Designing a minibinder against a Listeria grayi acetyltransferase

An isoleucine on a strand of this GNAT-family acetyltransferase from Listeria grayi offers a greasy surface between two lysines. The starting minibinder, 68 residues long, rests its helices there and lays its tail along the target. All structures and binding effects here are computed, and none is an experimental finding.

Target: MELQIFQGKTEEKQQVENYLLENTEFTAHPKELIGKDKPERALIKIIVDQELVGFFALDENAMTEFCGEAHLVIRALSISEAHRRKYYAKEALEALPAFVGQHFPKAEVLILAVNHANENGQKLYQKVGFHDTTQRKIGKLGEQFIFKKALG

Starting binder: QSMSSAERAEAAARLEEALREIARALGYLARVPAGNLSEETRRRLEERFARLFDRLHALTGDEDSDWQ

Binder L19, R20, F49 and F53 pack on that isoleucine, target I138. Mutations always refer to the binder, and each design is built on and compared with the running best, initially the starting sequence.

Design 1 makes Y28L in a loop that has no lasting contact with the target. Predicted binding is essentially unchanged. The leucine also stays clear of the target, and the mutation is dropped.

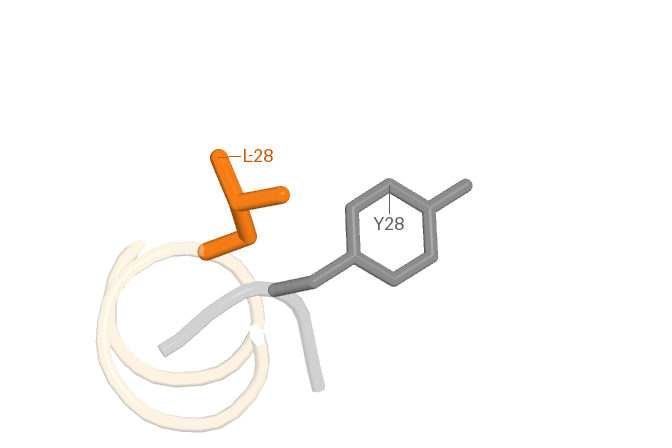
Y28L, with no target residue near enough to draw; close-ups show old side chains gray, new ones orange and target residues blue. Dashes in these pictures mark polar contacts in a single prediction; only those that persist from model to model count as bonds in the text.

Design 2 combines L19I/D64Y/D66N/W67F. L19 packs on target I138, D64 pairs with target K38 and R41, D66 hydrogen-bonds to the backbone of target K140 and L141, and W67 lies on target A28, L33, K36 and A76. It ranks worse. No reliable binding arrangement emerges, so the cause cannot be traced.

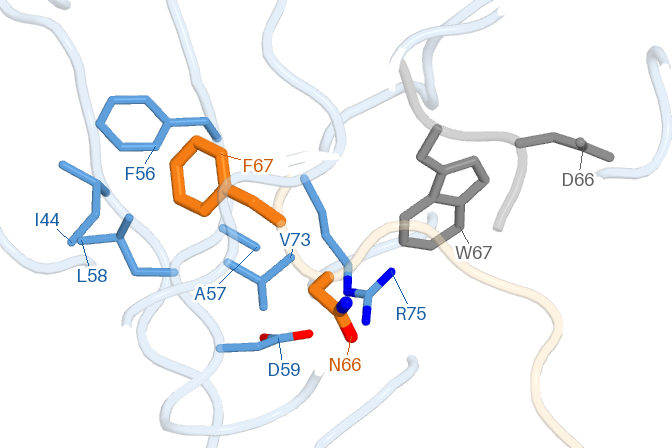
W67F and D66N, overlaid near target F56, D59 and R75.

Design 3, L19V/F49L/D64E/D66H, revisits L19, D64 and D66 and also replaces F49, which rests on target I138 and K140. Predicted affinity decreases, and the binder's placement is again uncertain. Smaller side chains may cover I138 less well, but no mutation is isolated.

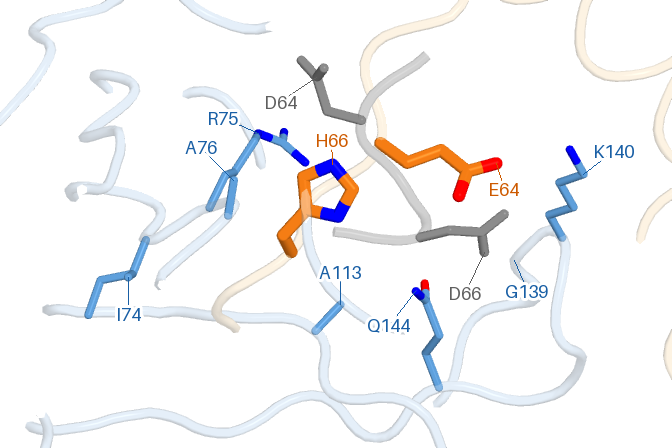
D64E and D66H, overlaid near target R75, K140 and Q144.

Design 4 introduces E16K/L29V/D64N/Q68E. E16 grazes target I138, L29 has no steady partner, D64 holds its salt bridges, and Q68 hydrogen-bonds to target F26, I74, N115 and Y125. The modelled interaction gets stronger, making this the running best.

The binder shifts. K16 forms a salt bridge with target E65, and E68 hydrogen-bonds to target N118 and the backbone of F26, A76 and N115. V29 and N64 make only glancing contact, but binder Y28 now bonds backbone to backbone with target E143, and binder A30 packs on target F145. The new charge pair and the engaged loop may both help, though the credit cannot be divided.

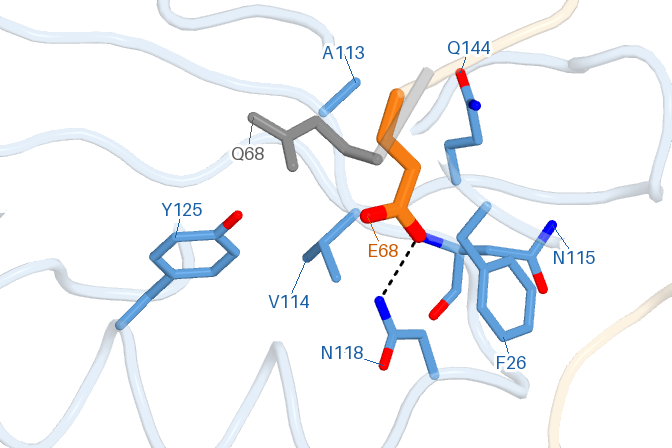
Q68E among target F26, V114, N115 and N118.

Design 5 tries E63Q, where the backbone hydrogen-bonds to target K137. It ranks about the same and is not kept. Glutamine preserves the bond, which needs no side-chain charge.

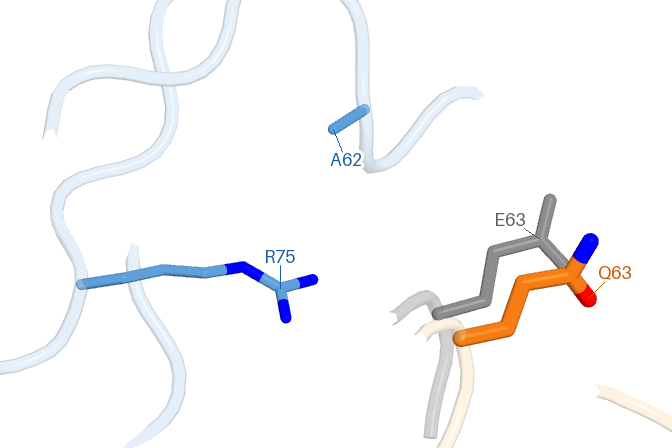
E63Q beside target A62 and R75.

In design 6, F49A removes the ring lying on target I138 and K140. Predicted binding is greatly reduced, and the binder finds no dependable placement. A methyl group probably cannot replace the ring's packing against the isoleucine and the lysine's hydrocarbon stem.

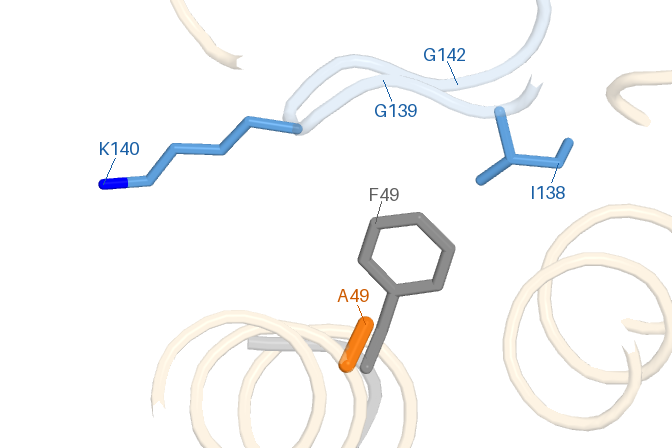
F49A, overlaid near target I138, G139, K140 and G142.

Design 7 makes R20W on the first helix, where the arginine now only brushes target I138. This is predicted to boost binding greatly and becomes the running best. W20 packs on target R136, K137, I138 and E143. Its broad ring likely buries more nonpolar surface, and it removes a positive charge from a basic neighborhood.

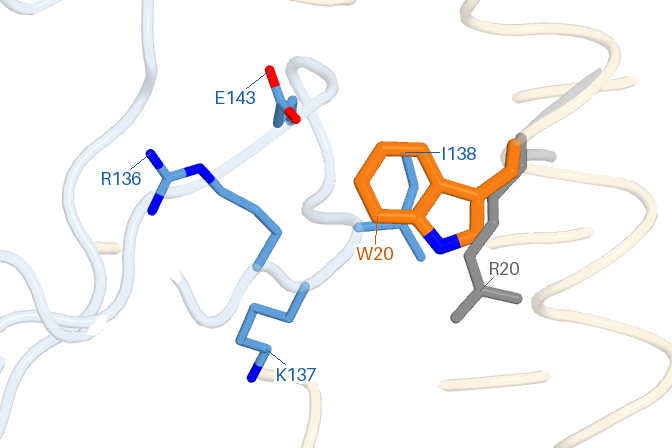
R20W beside target R136, K137, I138 and E143.

Design 8 carries V29L/F49M/E63S/N64H. F49 sits on target I138 and K140, E63 hydrogen-bonds to target T64 and K137, and V29 and N64 touch the target only lightly. It ranks far worse, with no trustworthy arrangement. Losing the ring at 49 is a plausible cause, given design 6, but the other mutations may contribute.

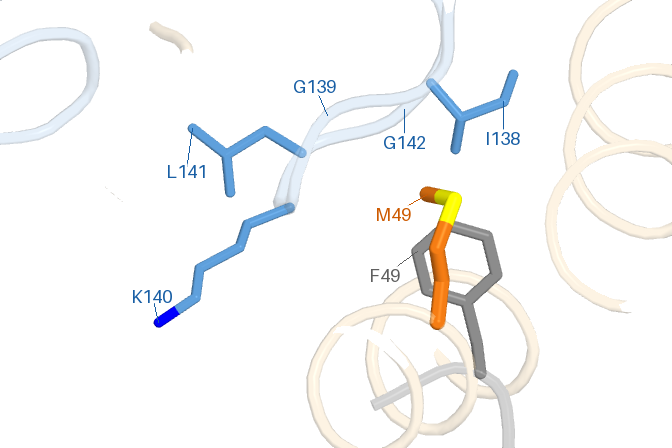
F49M near target I138, K140 and L141.

Design 9 tests Y28T. The tyrosine now packs on target G142, while its backbone bonds to target H116 and E143. Predicted affinity holds about level, and Y28 stays. Threonine loses the packing but keeps the bonds, suggesting that the backbone does the work here.

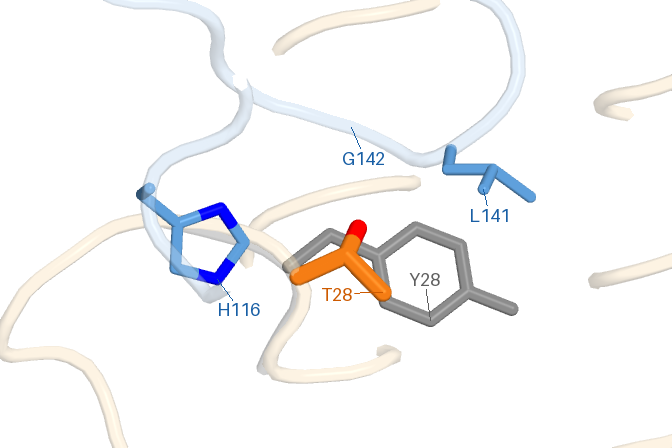
Y28T near target H116, L141 and G142.

Design 10 lengthens an acid with D62E. In the running best, D62 forms salt bridges with target K38 and R41, close to the acidic target E40 and D59. Predicted binding is about the same, so D62 remains. Glutamate keeps the R41 bridge and only packs on K38, but sits clear of the target's acids, perhaps an even trade.

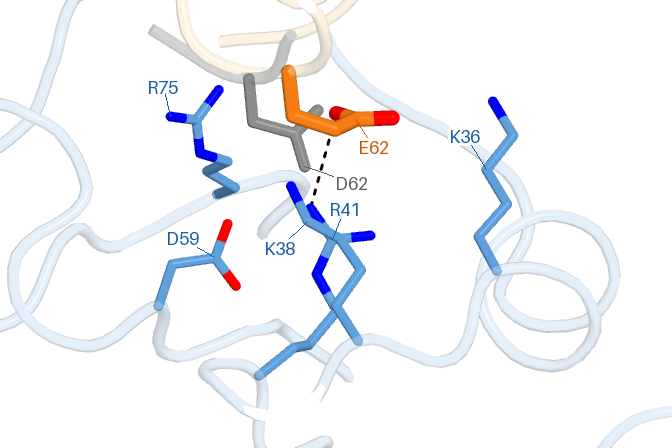
D62E near target K38, R41, D59 and R75.

Design 11 applies L19M/W20D/A30H/E68H. L19 and W20 cover target I138, A30 lies on target H116 and F145, and E68 is lodged among target F26, V114, N115 and N118. The modelled interaction gets much weaker. The binder moves, and although M19 and H30 retain their positions' contacts, D20 scarcely reaches I138 and H68 leaves the pocket. Lost packing at 20 and the released tail are the likely costs.

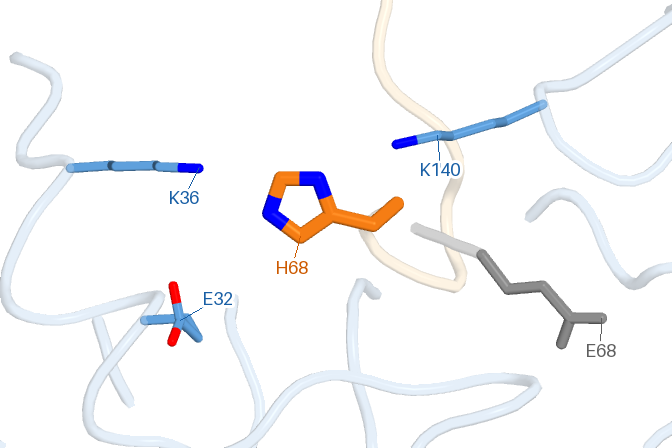
E68H, overlaid near target E32, K36 and K140.

Design 12 is L19I/D62T/W67R/E68G. Besides L19 on target I138, it alters the D62 salt bridges, W67 on target A28, L33 and K36, and E68 in its pocket. Predicted affinity decreases sharply. In a shifted arrangement, I19 still packs on I138, but T62 has no partner, R67 turns toward target T24, F26 and T27, and G68 makes only backbone bonds. The tail seems to need the charge pairing and packing it has given up.

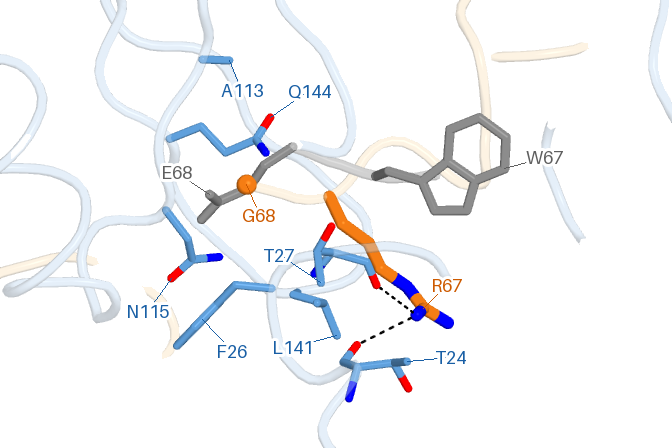
E68G and W67R near target T24, F26, T27 and N115.

Design 13 brings A30D/L56V/D62F/E68L. A30 rests on target H116 and F145, L56 skims target I138, and D62 and E68 secure the tail as before. It ranks far worse. D30 keeps the alanine's contacts, but V56 and F62 engage nothing steadily, and L68 leaves the pocket for a backbone bond to target K38. Nonpolar side chains probably cannot stand in for the polar contacts of these acids.

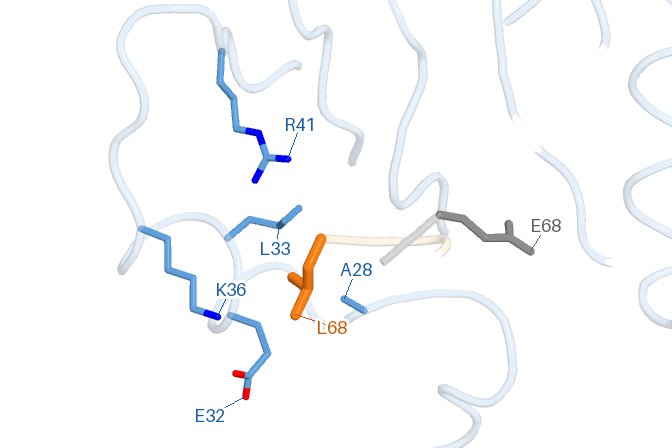
E68L, overlaid near target L33, K36 and R41.

Design 14, W20V/V29L/F49I/E68Y, replaces W20 and F49 on target I138, V29 at the fringe of target H116 and E143, and E68 in its pocket. It is predicted to diminish binding severely and yields no credible placement. Removing both rings could be enough, in line with designs 6 and 7.

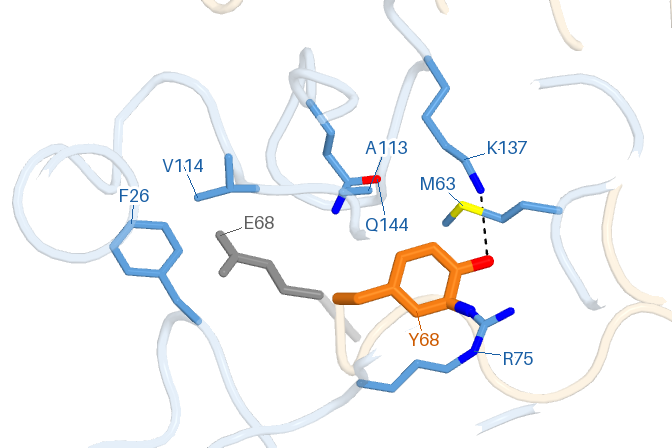
E68Y near target F26, R75 and V114.

Design 15 makes L19F/V29T/D62E/E63R. L19 contacts target I138, V29 is peripheral, D62 pairs with target K38 and R41, and E63 bonds to target T64 and K137. Predicted binding is strongly reduced, and the arrangement is unresolved. D62E alone is tolerated, so suspicion falls on the others, perhaps crowding at 19 or an arginine among basic target residues.

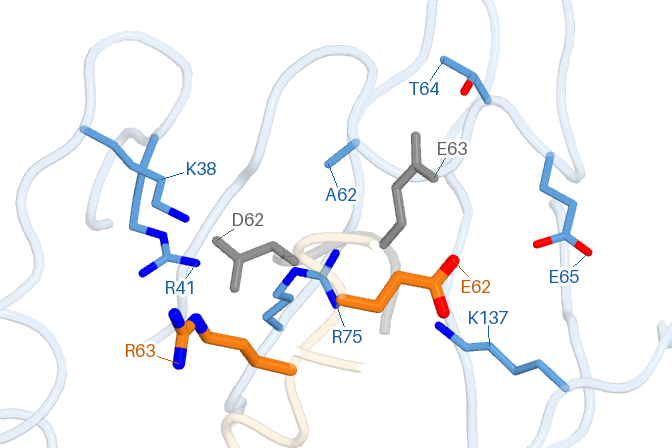
D62E and E63R, overlaid near target K38, R41, T64 and K137.

Design 16 tries N64R, at a residue just within reach of target K137 and I138. The modelled interaction gets weaker. R64 lands near the like-charged target K140, and the salt bridges of binder K16 and D62 disappear. Repulsion may be unsettling contacts well beyond the mutation.

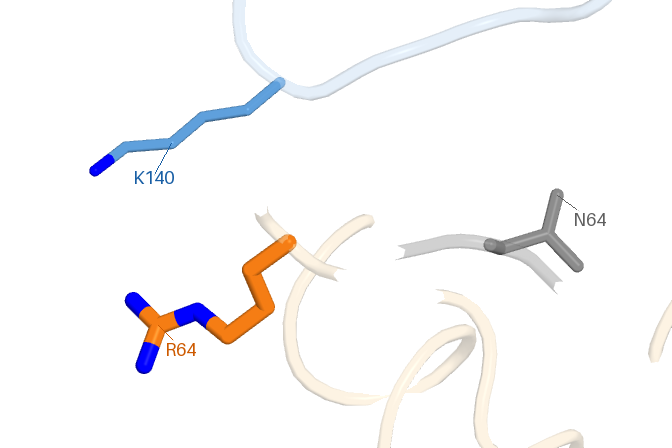
N64R, overlaid beside target K140.

Design 17 combines S4T/Y28L/F49Y/D66H. S4 is away from the interface, Y28 lies on target G142, F49 covers target I138 and K140, and D66 only grazes K140. It ranks better and becomes the running best. T4 makes no steady contact, L28 keeps the tyrosine's contacts, and H66 packs on K140. Y49 retains the ring's packing and adds hydrogen bonds to the backbone of target G139 and G142. Its hydroxyl is an appealing explanation, though F49Y is never tested alone.

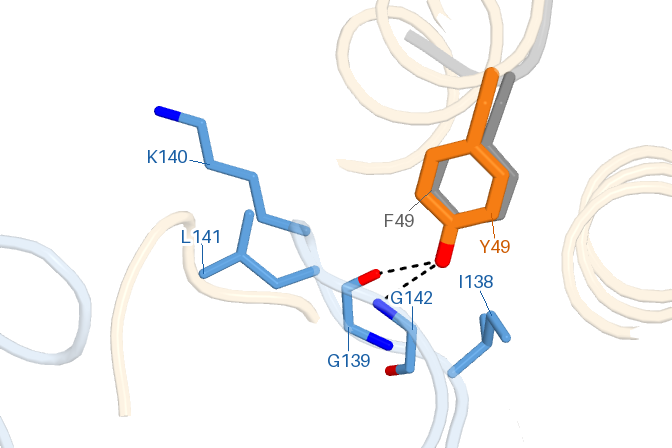
F49Y beside target I138, G139, K140 and G142.

Design 17 is the best overall, carrying S4T/E16K/R20W/Y28L/L29V/F49Y/D64N/D66H/Q68E. It ranks far better than the start, and its interface is modelled with confidence.

Final binder: QSMTSAERAEAAARLKEALWEIARALGLVARVPAGNLSEETRRRLEERYARLFDRLHALTGDENSHWE

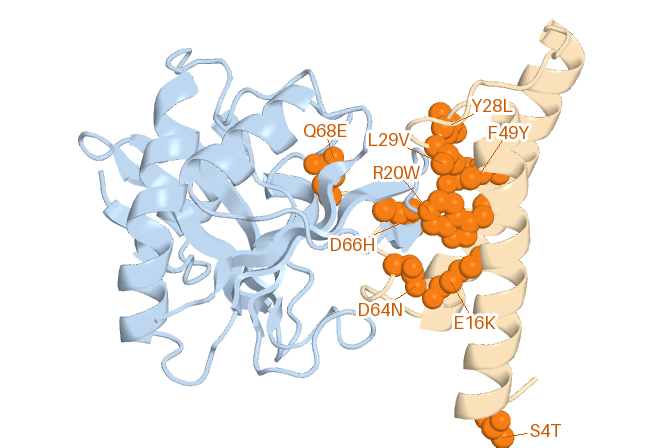
The final complex, with the target pale blue, the binder pale orange and side chains that differ from the start as orange spheres.

The predictions favor, above all, aromatic cover for the target stretch from R136 to E143. That means tryptophan at binder position 20 and phenylalanine or tyrosine at 49, the two positions where single mutations have large effects, with binder L19 and F53 packing alongside. Binder residues 28 to 30 hold target E143 largely through their backbone, and position 28 accepts varied side chains.

The favored tail has an acid at 62 for target K38 and R41, tryptophan at 67 against target A28 and L33, and glutamate at 68 near target N115 and N118, while binder K16 pairs with target E65. Support for these choices comes mostly from combined mutations and is less certain. The predictions argue against removing the rings at 20 or 49, stripping the acids from 62 and 68, or placing a positive charge at 64 near target K140.